# Swapping side chains in a nanobody against the terminase small subunit

Target, the terminase small subunit: MAKAEKTRCSNQWTEARYNSFIKSGIRSLTRKWKPMFDALKEAQTERKINPKTGKLAMHYKCAMCGNDSPLKEVAVDHINPIVPVDHEASWDEIIERALVEVDGFQVLCKEPCHKIKTKEENDARREFKKSRDS

Starting nanobody, numbered sequentially along the chain: QVQLVETGGGLVQAGGSLRLSCAASGNISSITIMGWFRQAPGKQRELVAAITSRGSTVYADSVKGRFTISRDNTKGSVYLQMNSLKPEDTAVYYCAAWVRGPRRANPQYWGRGTQVTVSS

Backbone model:
Amino acid sequence: MAKAEKTRCSNQWTEARYNSFIKSGIRSLTRKWKPMFDALKEAQTERKINPKTGKLAMHYKCAMCGNDSPLKEVAVDHINPIVPVDHEASWDEIIERALVEVDGFQVLCKEPCHKIKTKEENDARREFKKSRDS
Amino acid sequence: QVQLVETGGGLVQAGGSLRLSCAASGNISSITIMGWFRQAPGKQRELVAAITSRGSTVYADSVKGRFTISRDNTKGSVYLQMNSLKPEDTAVYYCAAWVRGPRRANPQYWGRGTQVTVSS
Repeated sequence: MAKAEKTRCSNQWTEARYNSFIKSGIRSLTRKWKPMFDALKEAQTERKINPKTGKLAMHYKCAMCGNDSPLKEVAVDHINPIVPVDHEASWDEIIERALVEVDGFQVLCKEPCHKIKTKEENDARREFKKSRDS
Repeated sequence: QVQLVETGGGLVQAGGSLRLSCAASGNISSITIMGWFRQAPGKQRELVAAITSRGSTVYADSVKGRFTISRDNTKGSVYLQMNSLKPEDTAVYYCAAWVRGPRRANPQYWGRGTQVTVSS
């Protein structure tokens, strides 16, 4: 197999590595993005005993299954993933998809709902890449 | 926009098998994930199994090796083969479907449920 050329970062990085570096940076910006915290707040249900710790904790409603879970068992999820599953995107589109308002986020339990949604998105990306390359 | 109808529930002795079917109607091409949840009296609803349109699966630990989910994307159907049934599997089983729409939220649809009772 031909190796990808290292043409970025003083010839240390492939184009793929360069793109991954940028995407990681864009994703990390969302950790400081107020609408993500607003989405989490909107998903609050009630304070009740966390069965794992025995202590009172706020619980949050999963948008997919409707059950609630304590904070460490939920994720704030981009309804439309930052990297599209069915087309190539410009950096402008990726930024716009990452930094959406509160309506663009949902709260999911980490297991199972976030896991299965992530699997579906990854499956779709693999299928798109196959169709593009054939 | 999507309606789900479960069939195949019933009464079975421990160690037996049942096959649940769920037929989707309406805008079935938009369905991304189909799955089965169950709820026993006094308990929260729990995932049993789910399957993506490409066939990737998730199972609850309590059913791994005993239950198999499968899907026919053309018909919009999902199936749950339940083997080696235990009394603990007694619950109402619900079919669920998730769609990816043009709107901000991914809609979720539920069937009415079908009772599965496993006697010892």

All structures and binding changes here are computed predictions, not laboratory observations.

## CDR2 and the target helix

Binder Thr52 touches target Ile116, Lys119 and Glu120 and hydrogen-bonds to Asp123, while binder Arg54 lies against target Asp123 and Glu127. Would p.Thr52Pro with p.Arg54Lys tighten or loosen the grip?

Result: Loosen it greatly, the prediction says. No reliable pose emerges, and neither swap can be blamed alone. The starting design remains the parent, the best design so far.

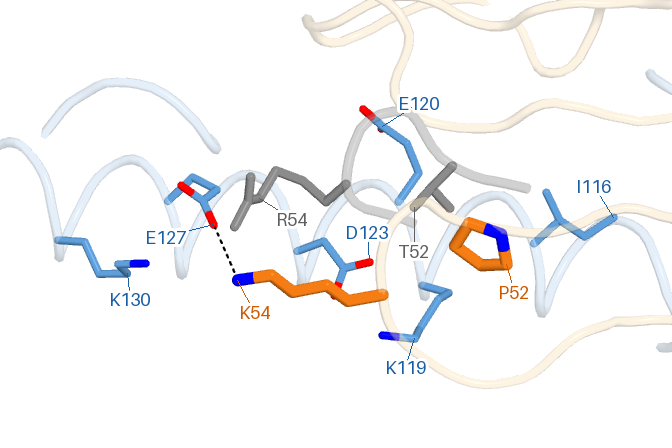
The swaps p.Thr52Pro and p.Arg54Lys (old side chains gray, new orange), with target residues including Asp123 and Glu127 in blue. Each close-up shows one of several predicted models, with close polar atoms joined by dashes; only those that persist from model to model count as bonds in the text.

What happens to binding when p.Thr52Gln alone replaces that partner of target Asp123?

Result: Predicted binding deteriorates sharply, with no dependable pose. Glutamine is also polar, but may be too long here.

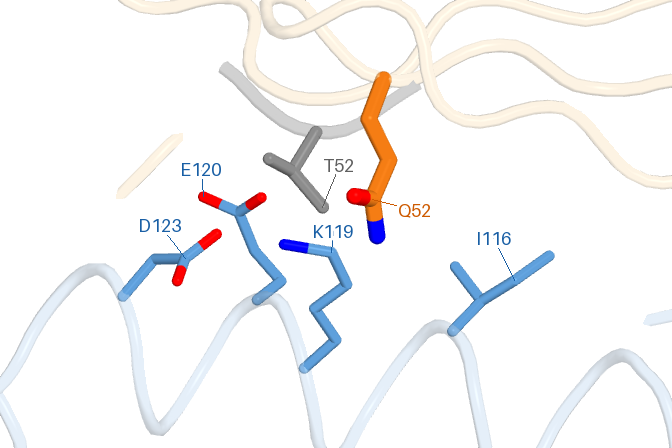
The swap p.Thr52Gln near target Ile116, Lys119, Glu120 and Asp123.

What does p.Thr52Arg, beside the target's acidic Glu120 and Asp123, do to the interaction?

Result: It greatly loosens the modelled interaction, leaving the pose uncertain. Arginine's bulk perhaps outweighs any charge attraction.

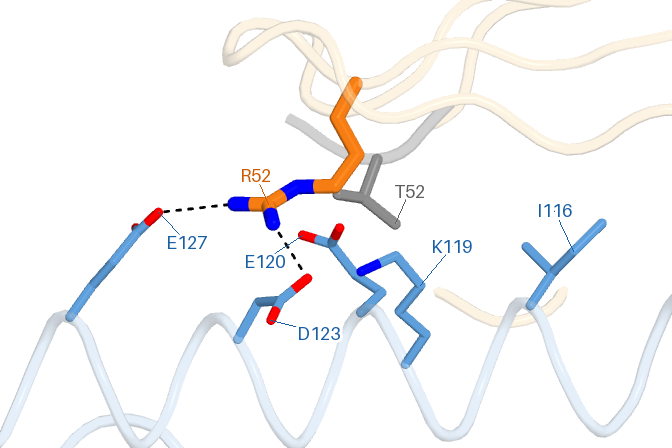
The swap p.Thr52Arg near target Lys119, Glu120 and Asp123.

## The base of CDR3

Binder Gln108 rests on target Met64 and hydrogen-bonds to its backbone. Does p.Gln108Leu improve or worsen binding?

Result: It improves predicted binding, and this variant becomes the parent. Leu108 makes no lasting contact, but binder Ser53 gains hydrogen bonds to target Glu120, so the benefit may be indirect.

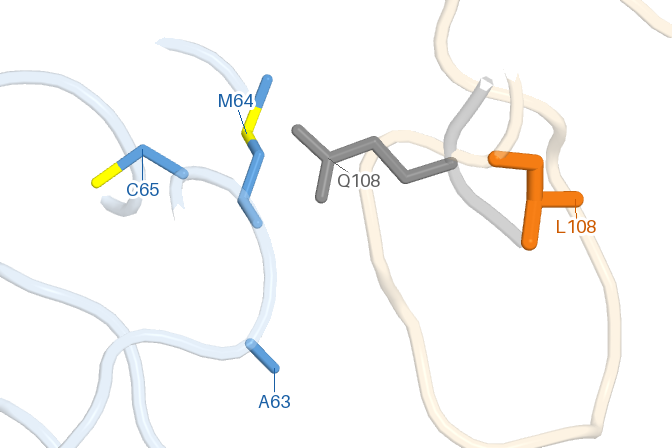
The swap p.Gln108Leu near target Ala63, Met64 and Cys65.

## Around target Ile116, Glu120 and Asp123

Binder Thr52 now touches target Lys119, Glu120 and Asp123, and binder Arg54 still meets Asp123 and Glu127. Would p.Thr52Arg with p.Arg54Glu tighten or loosen the grip?

Result: Loosen it severely in the model, with no trustworthy pose. Besides arginine's bulk, the glutamate may be repelled by the target's acids.

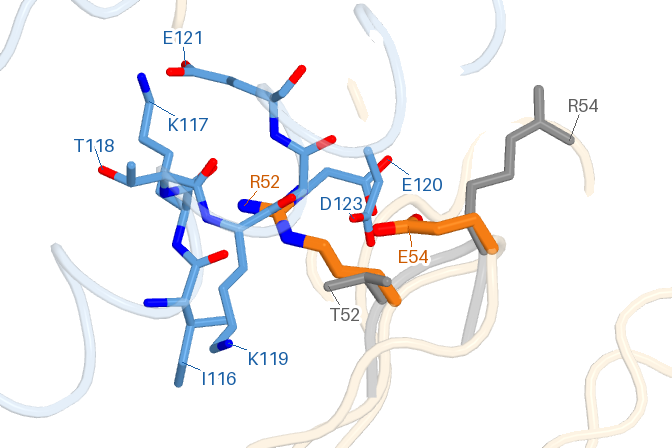
The p.Thr52Arg and p.Arg54Glu variant laid onto the parent's pose, near target Lys119, Glu120 and Asp123.

What happens to binding when this parent carries only p.Thr52Arg, replacing the threonine bonded to target Asp123?

Result: Computed binding again deteriorates sharply. No pose is convincing, which suggests that arginine suits this spot poorly in either parent.

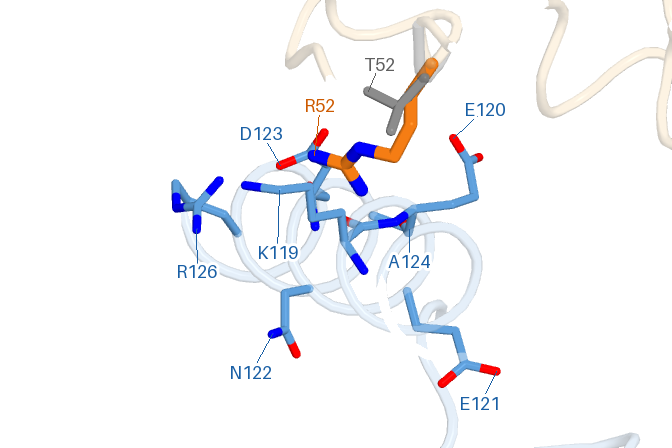
The p.Thr52Arg variant laid onto the parent's pose, near target Lys119, Glu120 and Asp123.

Binder Ser56 hydrogen-bonds to target Asp123, and binder Arg100 grazes target Glu120. What do p.Ser56Val and p.Arg100His together do to the interaction?

Result: They greatly loosen the predicted interaction, and the binder cannot be placed reliably. Losing either a hydroxyl or a positive charge near these acids could be responsible.

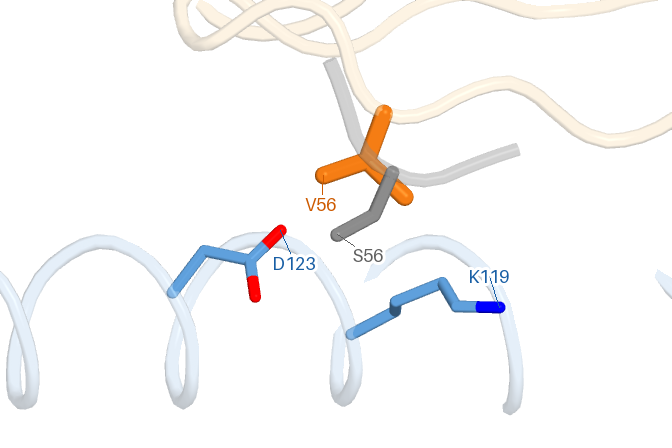
The swap p.Ser56Val near target Lys119 and Asp123.

Binder Ile33 sits against target Ile116 and Glu120. Can you tell whether p.Ile33Val improves or worsens binding?

Result: Neither; it looks neutral in the model, and the parent stays. Valine keeps both contacts, so the extra carbon seems dispensable. Binder Gln44 gains a hydrogen bond to target Asp68's backbone, while binder Val58 leaves target Ile116.

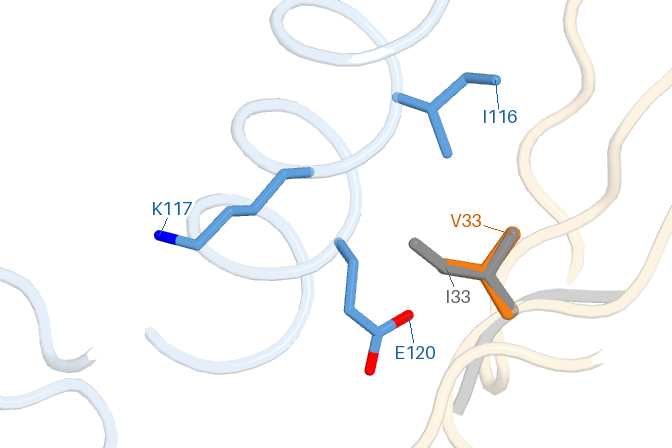
The swap p.Ile33Val near target Ile116, Lys117 and Glu120.

Binder Asn106 touches target Ala63. Would p.Asn106His, together with p.Ile33Pro beside target Ile116 and Glu120, tighten or loosen the grip?

Result: Neither, by prediction, and the swaps are not kept. Pro33 retains both contacts and His106 only brushes target Ile79. Position 33 apparently accepts several nonpolar shapes.

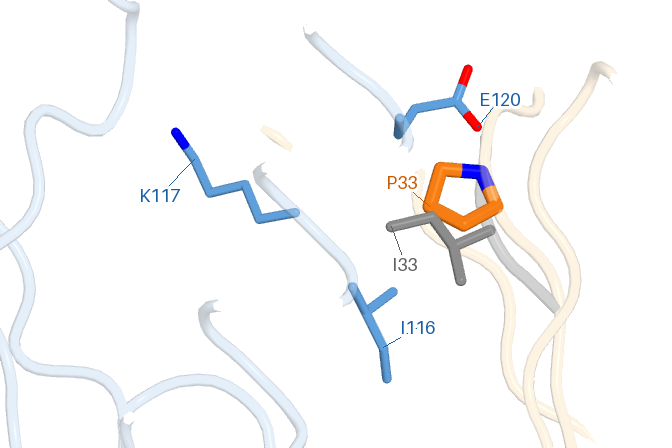
The swap p.Ile33Pro near target Ile116, Lys117 and Glu120.

Binder Ala50 touches target Ile116, and binder Thr52 meets target Lys119, Glu120 and Asp123. What happens to binding with p.Ala50Glu and p.Thr52Leu?

Result: Modelled binding deteriorates drastically, leaving no credible pose. A charge against nonpolar Ile116 and extra bulk at binder position 52 are both plausible causes.

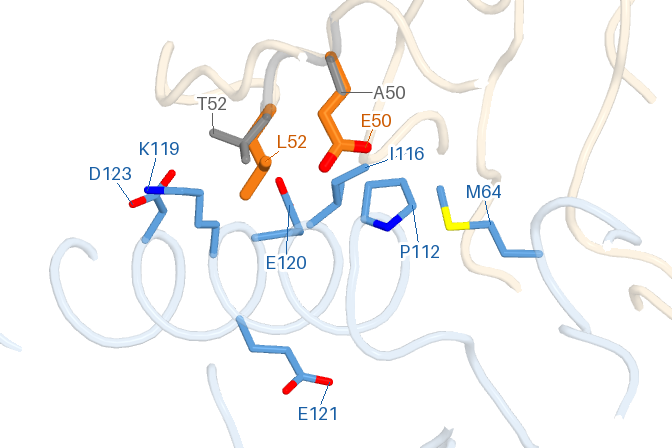
The p.Ala50Glu and p.Thr52Leu variant laid onto the parent's pose, near target Pro112, Ile116 and Asp123.

Binder Val58 leans on target Ile116 and Lys119. What does p.Val58Phe do to the interaction?

Result: It tightens the predicted interaction and joins the parent. The ring keeps both contacts and adds target Lys115, probably covering more of the lysines' hydrocarbon stems. Binder Arg103 and Asn106 gain hydrogen bonds to target Asn80 and Ile79, respectively. Binder Thr52 loses its bond to target Asp123, which therefore seems dispensable.

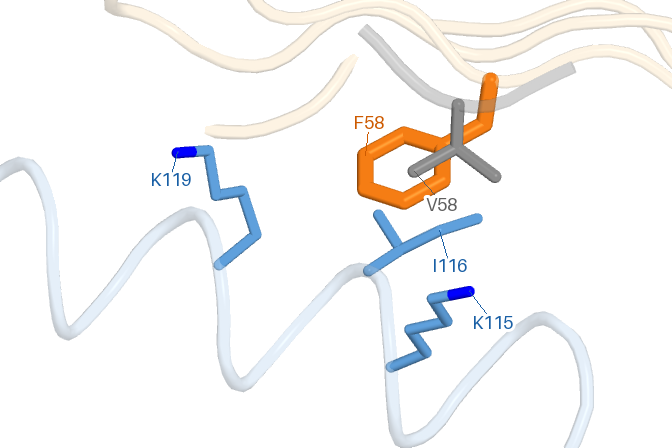
The swap p.Val58Phe near target Lys115, Ile116 and Lys119.

## CDR3 and the target loop

Binder Arg54 touches target Asp123 and forms a salt bridge with Glu127, while binder Arg104 forms one with target Asp103. Does p.Arg54Ala with p.Arg104Asn improve or worsen binding?

Result: The pair improves computed binding, and both are carried forward. In a shifted pose, Ala54 only grazes Asp123. Asn104 nestles against target Pro81 and Val85, hydrogen-bonding to Asp86 and the Val85 backbone, where its short amide seems well suited. Binder Arg100 gains a salt bridge to target Glu120 as binder Thr52 and Ser53 release it. Binder Leu47 and Arg103 settle against target Ile116 and Asn80, respectively. Neither swap can take sole credit.

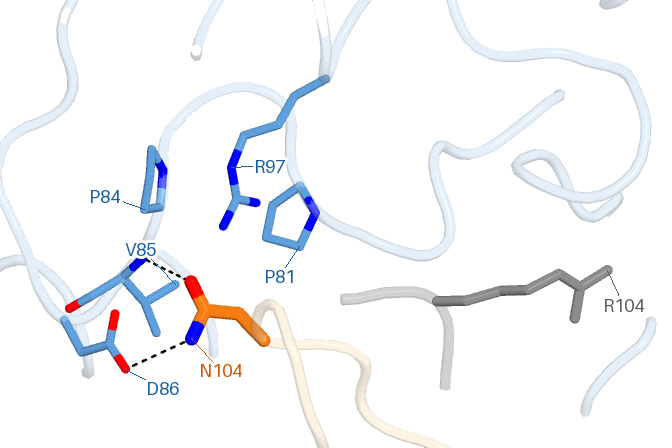
The swap p.Arg104Asn near target Pro81, Val85 and Asp86, with the old binder laid onto the new pose.

Binder Ala105 just brushes target Ile79 and Asn80. Would p.Ala105Gly tighten or loosen the grip?

Result: Loosen it, the model predicts. Gly105 holds no stable contact and the pose shifts. Despite gains elsewhere, binder Arg103 loses its packing against target Asn80 and its salt bridge with Glu96. Glycine may make the loop too flexible.

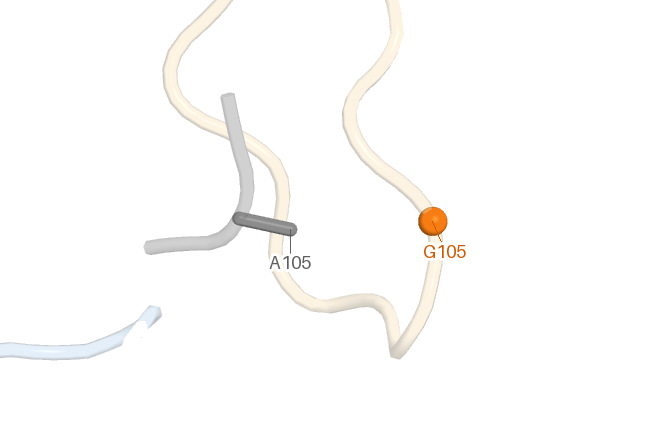
The swap p.Ala105Gly, with the old binder laid onto the new pose.

Binder Gly101 has no persistent target contact. What happens to binding with p.Gly101Ser?

Result: Binding is expected to deteriorate. Ser101 grazes target Asn80, binder Arg103 loses the same two contacts, and binder Gln44 loses a hydrogen bond to target Asp68, although CDR2 gains some packing. The loop may need a bend that glycine adopts more easily.

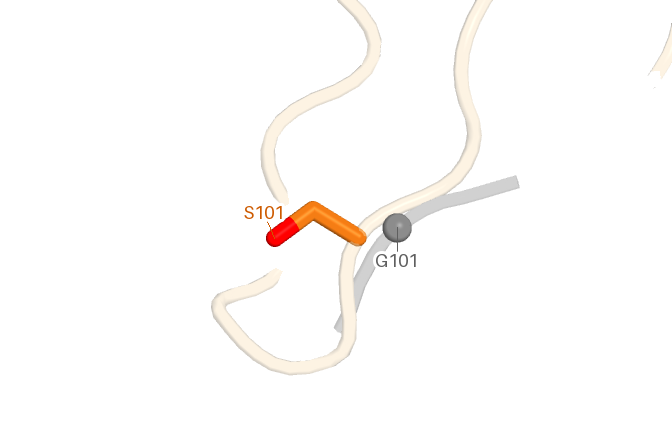
The swap p.Gly101Ser in the binder's CDR3.

## CDR1 and the interface rim

Binder Ile31 does not consistently touch the target. What does p.Ile31Pro do to the interaction?

Result: It loosens the modelled interaction. Proline makes no lasting contact either, so the contacts do not explain the loss.

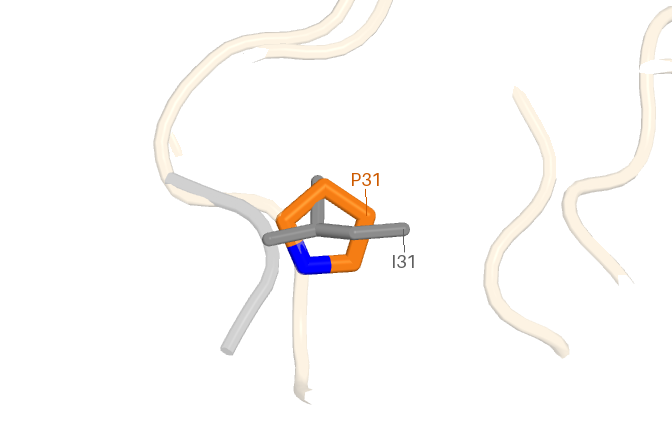
The swap p.Ile31Pro in the binder's CDR1.

Binder Thr32 rests against target Glu120, to which binder Asn106 now hydrogen-bonds. Does p.Thr32Lys with p.Asn106Phe improve or worsen binding?

Result: The pair greatly worsens predicted binding. The pose shifts, with Lys32 still on Glu120 and Phe106 against target Lys117. Binder Arg100 and Arg103 lose their salt bridges, and Arg103 its packing against target Asn80. Phenylalanine cannot replace asparagine's hydrogen bond, which may contribute.

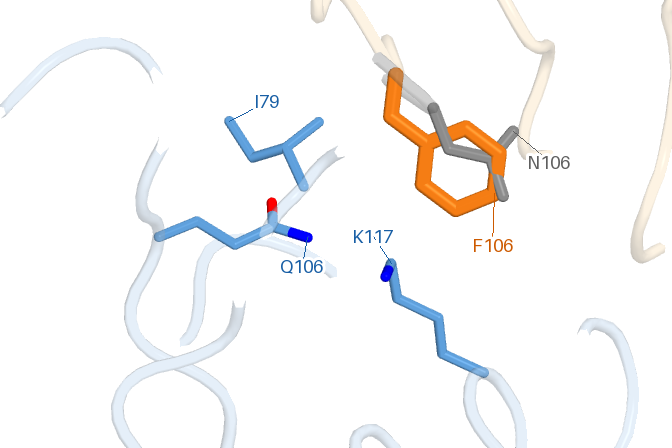
The swap p.Asn106Phe near target Ile79, Gln106 and Lys117, with the old binder laid onto the new pose.

Would p.Thr32Lys alone, at that contact with target Glu120, tighten or loosen the grip?

Result: Loosen it, by prediction, though less than the pair does, implying that Phe106 adds harm. Lys32 touches Glu120 without a salt bridge. Binder Thr52 and Ala54 gain contacts while binder Gln44, Leu47 and Arg103 lose some, so the longer side chain may disturb the fit.

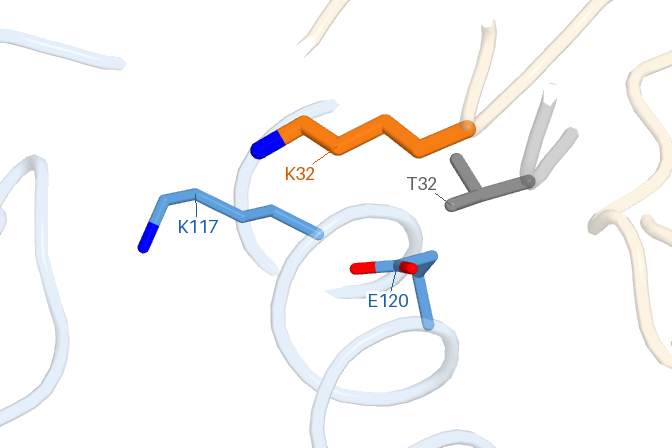
The swap p.Thr32Lys near target Lys117 and Glu120.

Binder Thr57 has no regular target partner in this parent. What happens to binding with p.Thr57Glu?

Result: Predicted binding stays about level, and the parent is retained. Glu57 also lacks a partner, which probably explains the tolerance.

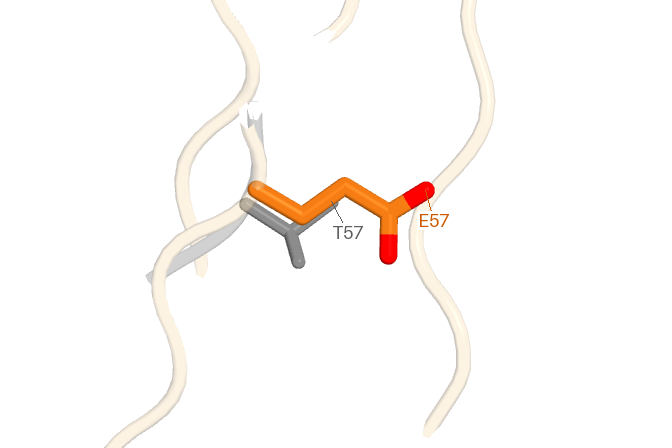
The swap p.Thr57Glu in the binder's CDR2.

## The whole interface

The best design carries p.Arg54Ala, p.Val58Phe, p.Arg104Asn and p.Gln108Leu. It is predicted to bind far better than the start, through a confidently modelled interface.

Its sequence: QVQLVETGGGLVQAGGSLRLSCAASGNISSITIMGWFRQAPGKQRELVAAITSAGSTFYADSVKGRFTISRDNTKGSVYLQMNSLKPEDTAVYYCAAWVRGPRNANPLYWGRGTQVTVSS

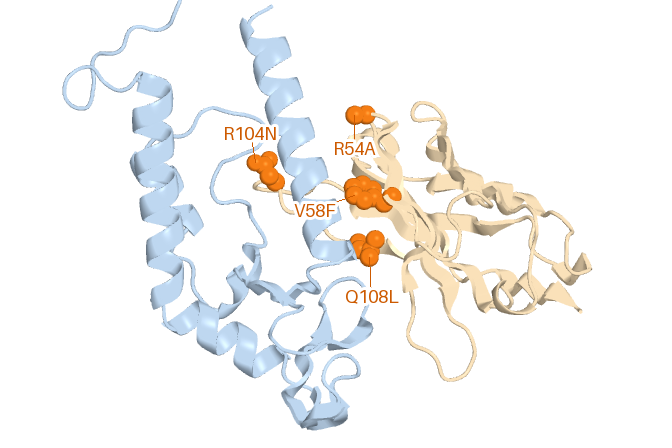
The final complex, with the target pale blue, the binder pale orange and the swapped side chains as orange spheres.

The predictions favor nonpolar cover for target Ile116, supplied by binder Ile33, Leu47 and an aromatic ring at 58. They keep a second nonpolar patch, with binder Phe37 on target Cys65 and binder Trp98 and, in this final pose, Leu108 on target Met64. Nearby, binder Gln44 and Arg45 hydrogen-bond to target Asp68 and Asn67, respectively.

In the middle of CDR3 they favor polar side chains: Arg100 and Asn106 for target Glu120, Arg103 for target Asn80 and Glu96, and Asn104, introduced alongside Ala54, for target Val85 and Asp86.

On the binder, they disfavor lysine at 32, phenylalanine at 106 alongside it, and longer side chains at 52, at least in the earlier parents. They also disfavor proline at 31, serine at 101 and glycine at 105, positions that hardly touch the target but may shape the loops that do.